Designing an antibody against a YlxR family protein

A glutamate stands out on one helix of our target, a negative charge with oily isoleucines for neighbours. The target is a YlxR family protein from Eubacteriales, and the binder is an antibody Fv. All the structures and binding effects we discuss come from computation, and none has been measured.

Here is the target: MTLRQVPQRTCVGCRGTFPQKQLLRIAAKGPGGVSLDLTQKMPGRGAYLCYSEECLEKAKKRQSLQRALRCPLPEIIWIEIDQAVKSAHKREE

And here is the starting antibody: VH: EVQLVESGGGLVQPGGSLRLSCAASGFTLDDGFIHWVRQAPGKGLEWVASILTYRDFSYYADSVKGRFTISADTSKNTAYLQMNSLRAEDTAVYYCARYVFLGSPSGGYGLDYWGQGTLVTVSS VL: DIQMTQSPSSLSASVGDRVTITCRASQSVSNYLAWYQQKPGKAPKLLIYSASTLQSGVPSRFSGSRSGTDFTLTISSLQPEDFATYYCQQYAYIPLTFGQGTKVEIK

HC and LC mark the antibody's heavy and light chains, numbered sequentially along each chain rather than by an antibody convention. Residues without a chain label belong to the target.

Our glutamate is Glu80, and it accepts hydrogen bonds from HC Tyr99 and LC Tyr32. Those tyrosines also rest against Ile76, while HC Phe33 and HC Phe101 cover Ile79. Further along the helix, HC Arg55 pairs with Asp82. The light chain also meets exposed backbone around Gly32, Val34 and Glu75. This design is our first running best.

We begin with HC L52Y and HC L102P, and the modelled interaction gets much stronger. In CDR-H2, HC Leu52 only grazes Ile79 and Gln83, whereas tyrosine lies against Ile79, Asp82 and Gln83 and hydrogen bonds to the latter two. A ring with a polar tip plausibly suits this half oily, half polar surface. In CDR-H3, the proline gives up leucine's contact with Glu80. Elsewhere, salt bridges form from HC Asp31 to Lys86 and from HC Arg55 to Glu53. Both mutations enter the running best.

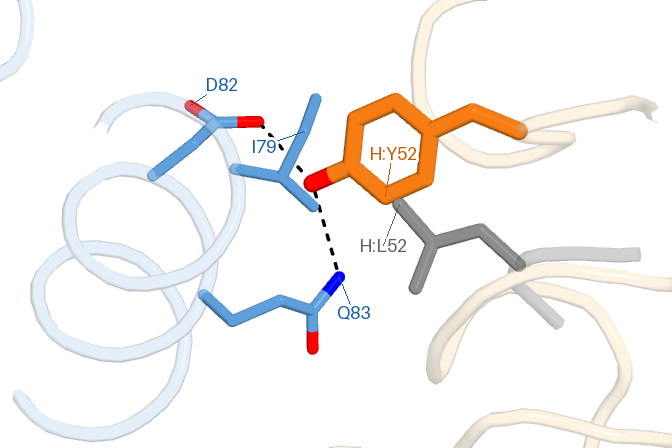
HC L52Y beside Ile79, Asp82 and Gln83, with the old side chain gray, the new one orange and the target's residues blue. Only one of the repeated predictions is pictured each time, with dashes for its possible hydrogen bonds; the text counts only contacts that most of the models share.

With HC F33Y and HC Y52N, the modelled interface deteriorates sharply. The antibody adopts a different pose, in which both new side chains hydrogen bond to Glu80 and neither covers Ile79. The new bonds apparently cannot make up for the lost aromatic packing, so we keep the running best.

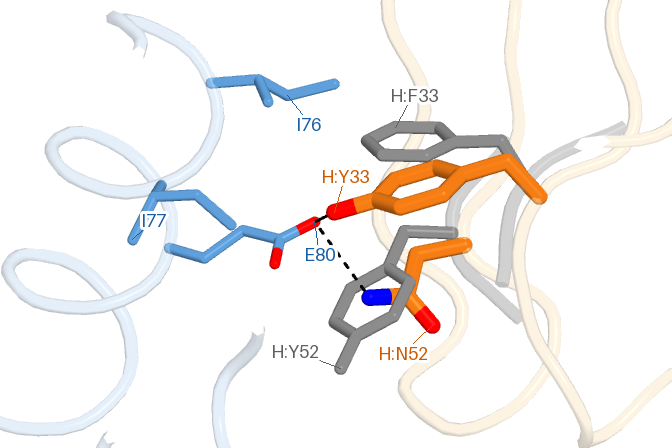
HC Y52N and HC F33Y near Ile76, Ile77 and Glu80, with the old binder laid onto the new pose.

The combination of HC R55F and HC F101I is predicted to be severely damaging. No reliable pose emerges, so we can reason only from what is removed. Phenylalanine cannot replace arginine's salt bridges to Glu53 and Asp82, and isoleucine lacks the flat ring that lies on Glu80 and Gln83. Either loss could be responsible.

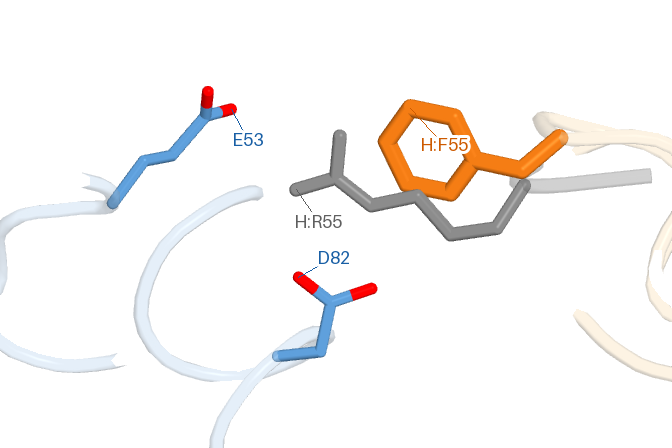
HC R55F near Glu53 and Asp82, with the variant laid onto the earlier design's pose.

Next come HC Y54D and LC Y91R, and the modelled interaction gets far weaker. Again the complex cannot be placed with confidence. HC Tyr54 hydrogen bonds to Glu53 and lies against Asp82 and Lys86, so aspartate could be repelled by the acidic neighbours. Arginine, meanwhile, puts a charge where LC Tyr91 just brushes the oily Ile76.

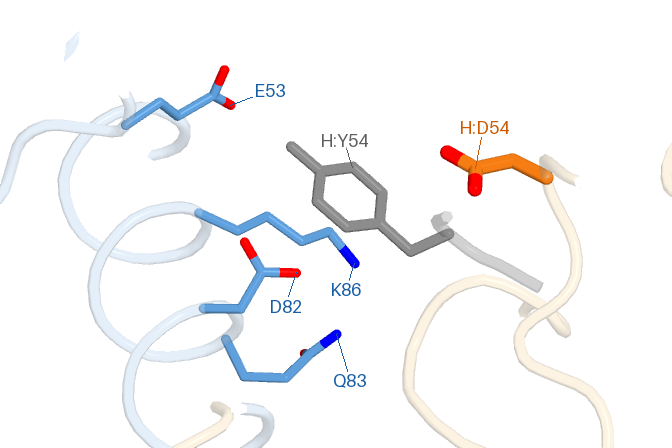
HC Y54D near Glu53, Asp82, Gln83 and Lys86, with the variant laid onto the earlier design's pose.

When we make HC Y109R and LC S30D, the modelled interface improves. HC position 109 has no lasting target contact with either side chain. In CDR-L1, serine hydrogen bonds to the backbone of Gly32 and Val34; aspartate bonds to that of Gly33 and Val34 and also nestles against Gly32 and Pro74. Backbone amides are natural partners for a carboxylate, though an indirect contribution from the arginine remains possible. We carry both forward.

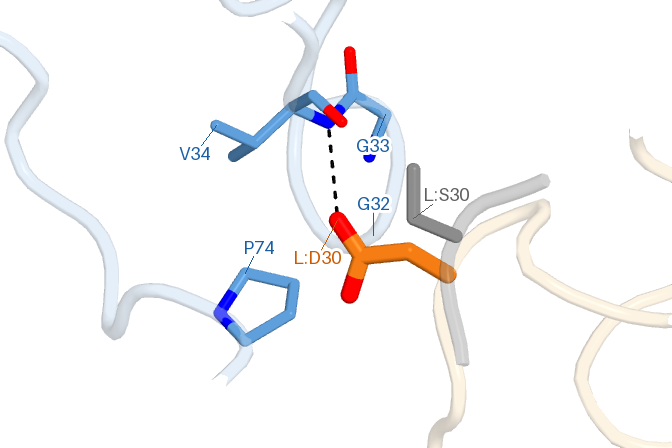
LC S30D beside Gly32, Gly33, Val34 and Pro74.

The variant with HC G103T and LC I94F is predicted to be advantageous. Threonine, like glycine, hardly reaches Leu38, although the adjacent HC Ser104 now settles against it. In CDR-L3, phenylalanine keeps the backbone hydrogen bond to Glu75 and adds packing on Ile79. Extra hydrophobic cover is a likely explanation, but the mutations are not tested separately. Both join the running best.

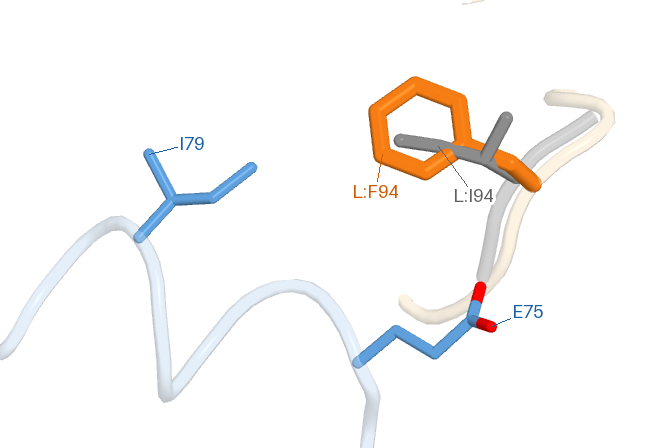
LC I94F beside Glu75 and Ile79.

Pairing HC Y54D with HC T103Y makes the modelled interaction much weaker. The aspartate finds a salt bridge with Lys90, and the new tyrosine lies on Leu38, Gln83 and Ala84. However, HC Tyr54's bond to Glu53 is gone, HC Asp31 loses its contacts with Gln83 and its packing on Lys86, and HC Arg55 comes close to the like charge of Lys86. Both variants with this aspartate fare badly, which casts suspicion on it without isolating it.

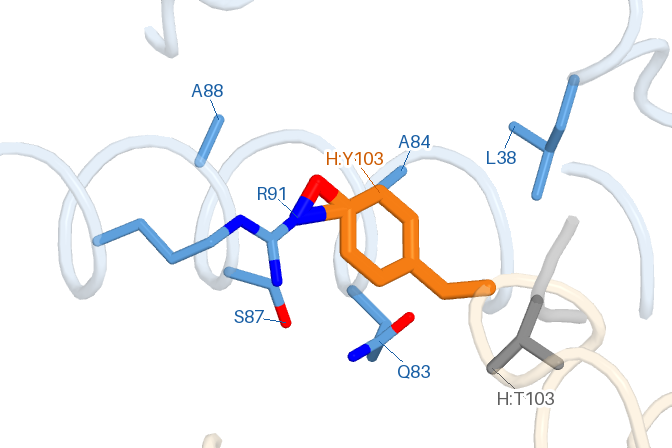
HC T103Y with Leu38, Gln83, Ala84 and Ser87.

For LC D30N with LC Y32W, the modelled interface is essentially unchanged. Asparagine retains the hydrogen bond to Val34's backbone, which suggests that the charge is optional. Tryptophan trades tyrosine's bond to Glu80 for one to Val34's backbone and extends the packing to Ile77. With no net gain, the running best stays.

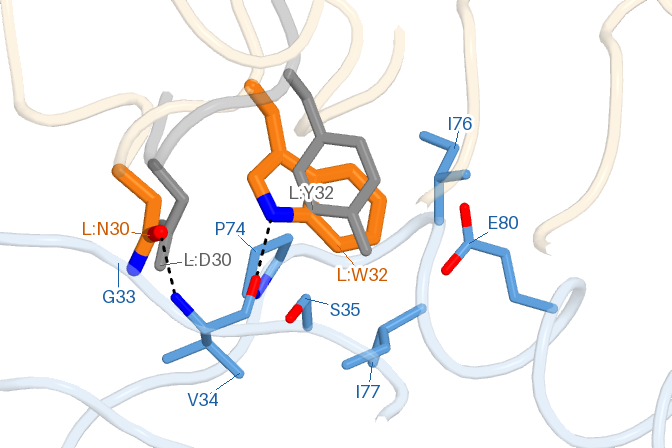
LC Y32W and LC D30N near Gly33, Val34, Pro74, Ile76, Ile77 and Glu80.

Now take HC Y99P and LC Y91H, which are predicted to be highly damaging. There is no trustworthy pose to inspect. Proline can neither reproduce tyrosine's cover of Ile76 nor donate its hydrogen bond to Glu80, and it may distort the base of CDR-H3. The histidine, at a position that scarcely meets Ile76, could also contribute.

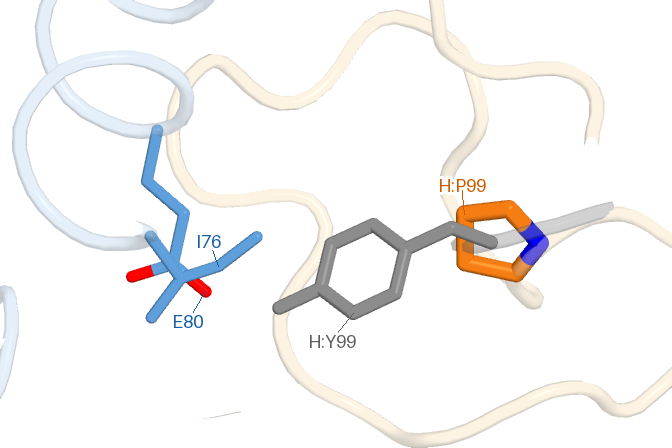
HC Y99P near Ile76 and Glu80, with the variant laid onto the earlier design's pose.

Together, HC P102Y and LC Y93F are predicted to be tolerated, without a gain. In the running best, HC Pro102 has come to rest on Leu36 and Glu80, while tyrosine makes no stable contact. That this costs so little hints that HC Tyr52 matters more in our first pair. The phenylalanine packs on Pro74 and Glu75 just as LC Tyr93 does, so the hydroxyl seems dispensable.

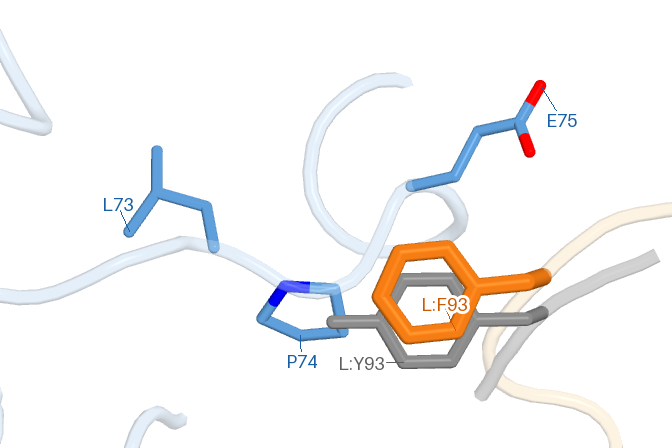
LC Y93F beside Leu73, Pro74 and Glu75.

HC R55K and HC S104M leave the modelled interaction about as strong as before. Lysine preserves the salt bridges to Glu53 and Asp82, suggesting that either positive side chain serves. Methionine extends serine's contact with Leu38 to Thr39, with no evident reward. We adopt neither.

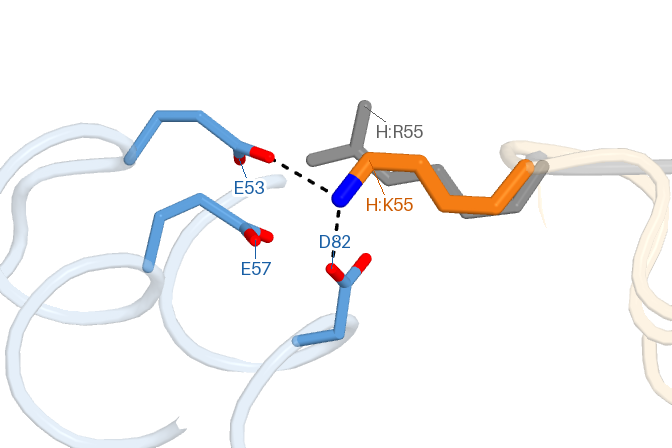
HC R55K with Glu53, Glu57 and Asp82.

On introducing LC D30I and LC F94P, we see the modelled interface deteriorate. Isoleucine packs against Gly33, Val34, Leu73 and Pro74, but cannot make aspartate's hydrogen bonds. Proline touches Glu75 and Ile76, yet loses the packing on Ile79 and, having no amide hydrogen, the backbone bond to Glu75. Greasy contact seems a poor exchange for those bonds.

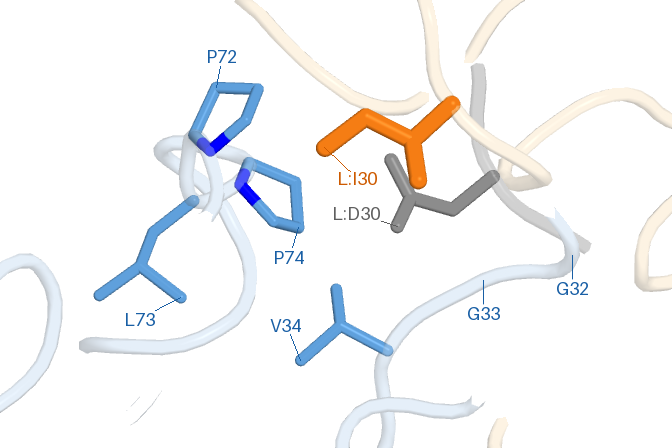
LC D30I near Gly32, Gly33, Val34, Leu73 and Pro74.

The mutations HC D30I and HC S104F make little difference to the modelled interaction. HC position 30 only skims Lys86 with either side chain. Phenylalanine reaches Leu38 and Thr39 as methionine does, while HC Asp31 lets go of Gln83. Added bulk at this edge again seems to buy nothing.

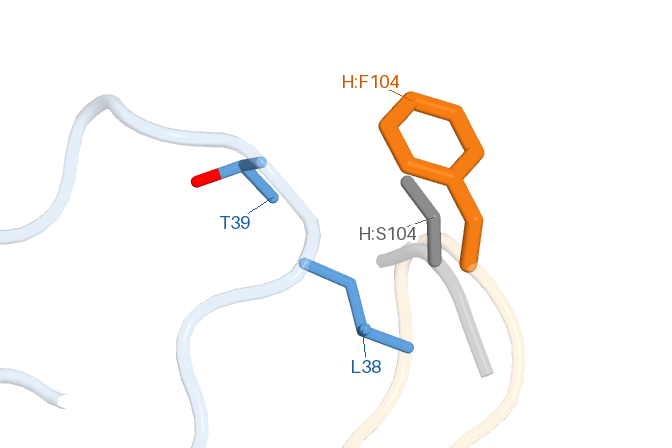
HC S104F beside Leu38 and Thr39.

With HC F33L and HC S58T, the modelled interface holds steady. Leucine loses phenylalanine's contact with Ile76 but still covers Ile79, so an aliphatic side chain appears sufficient here. Neither serine nor threonine at HC position 58 engages the target consistently. The running best remains in place.

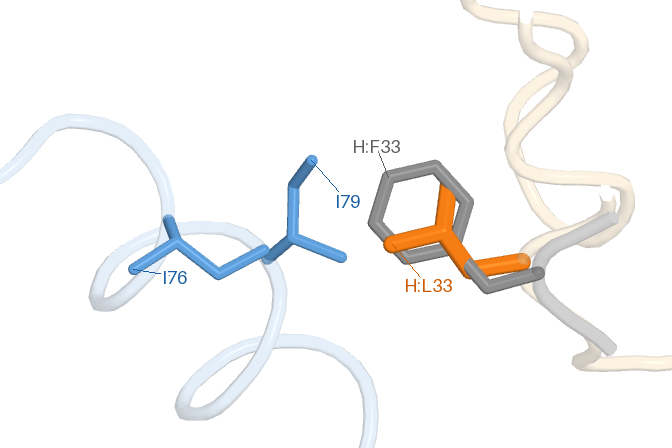
HC F33L beside Ile76 and Ile79.

The pair HC Y54M and HC G108D is predicted to be neutral. Methionine gives up the hydrogen bond to Glu53 but packs on Gln83 and Lys86, and the aspartate loses glycine's faint contact with Glu80. HC Asp31's salt bridge to Lys86 disappears as HC Arg55 gains one to Glu57. This rim seems able to rearrange at little cost.

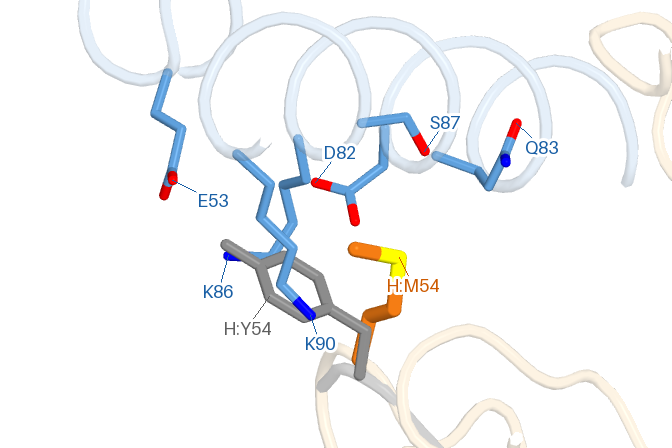
HC Y54M with Glu53, Asp82, Gln83, Lys86 and Lys90.

Under HC Y52H and HC Y99V, the modelled interaction gets drastically weaker. No dependable pose is found. Histidine is probably too short to match tyrosine's reach across Ile79, Asp82 and Gln83, and valine cannot hydrogen bond to Glu80. We cannot divide the blame, but every variant that replaces either tyrosine suffers heavily.

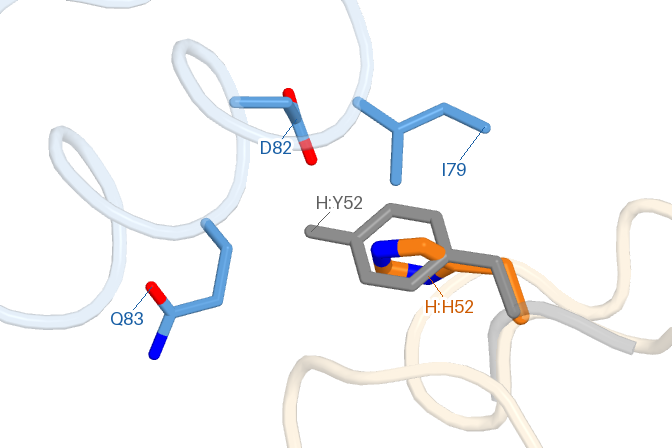
HC Y52H near Ile79, Asp82 and Gln83, with the variant laid onto the earlier design's pose.

HC Y54N with LC Y32K is predicted to be tolerated, though no better. Asparagine drops the bond to Glu53 and only brushes Lys86 and Lys90. HC Asp31 and HC Arg55 shift much as they do in the HC Y54D and HC T103Y variant, so those shifts alone do not explain that setback. The lysine loses tyrosine's bond to Glu80 but bonds to Val34's backbone and lies along Ile76 and Ile77, which may compensate.

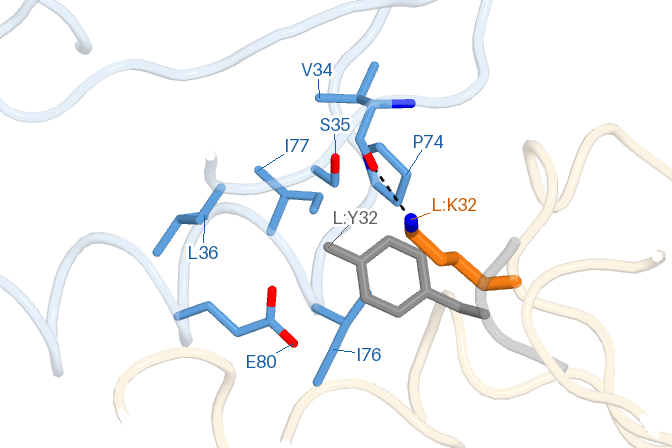
LC Y32K near Val34, Pro74, Ile76, Ile77 and Glu80.

The best design overall therefore carries HC L52Y, L102P, G103T and Y109R, together with LC S30D and I94F. Its modelled interaction is far stronger than that of the starting antibody, and its interface is predicted with confidence.

Here is its sequence: VH: EVQLVESGGGLVQPGGSLRLSCAASGFTLDDGFIHWVRQAPGKGLEWVASIYTYRDFSYYADSVKGRFTISADTSKNTAYLQMNSLRAEDTAVYYCARYVFPTSPSGGRGLDYWGQGTLVTVSS VL: DIQMTQSPSSLSASVGDRVTITCRASQSVDNYLAWYQQKPGKAPKLLIYSASTLQSGVPSRFSGSRSGTDFTLTISSLQPEDFATYYCQQYAYFPLTFGQGTKVEIK

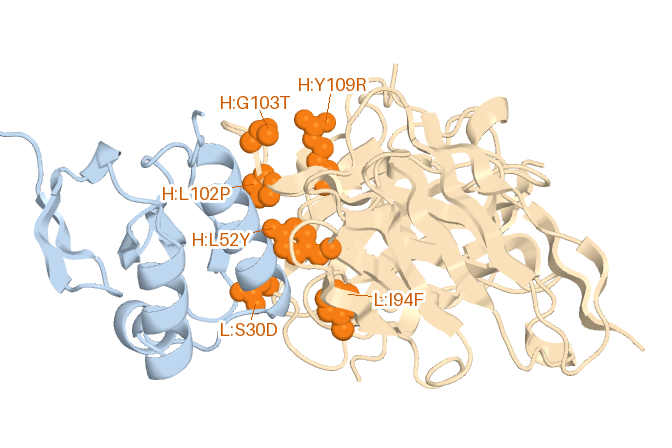
The whole final complex, with the target pale blue, the binder pale orange and side chains that differ from the start as orange spheres.

So what does this target want? Bearing in mind that the mutations come in pairs, the predictions favor hydrophobic cover of Ile76 and Ile79, with hydrogen bonds to the polar residues beside them. That means tyrosine at HC 52 for Asp82 and Gln83, tyrosine at HC 99 for Glu80, and phenylalanine at HC 101 and LC 94. HC 33 takes phenylalanine or leucine, and HC 55 suits arginine or lysine facing Glu53 and Asp82.

On the light chain, they favor aspartate or asparagine at LC 30 for the backbone around Val34, a ring at LC 93, and an intact backbone bond from LC 94 to Glu75. LC 32 accepts tyrosine, tryptophan or lysine, and the peripheral HC 30, 102 and 104 are forgiving. The predictions argue against shrinking the tyrosines at HC 52 and 99, removing the positive charge at HC 55, placing aspartate at HC 54, or trading hydrogen bonds to the target's backbone for hydrophobic bulk. Replacing LC Tyr91 also appears only in variants that fare badly, so it is safest left alone.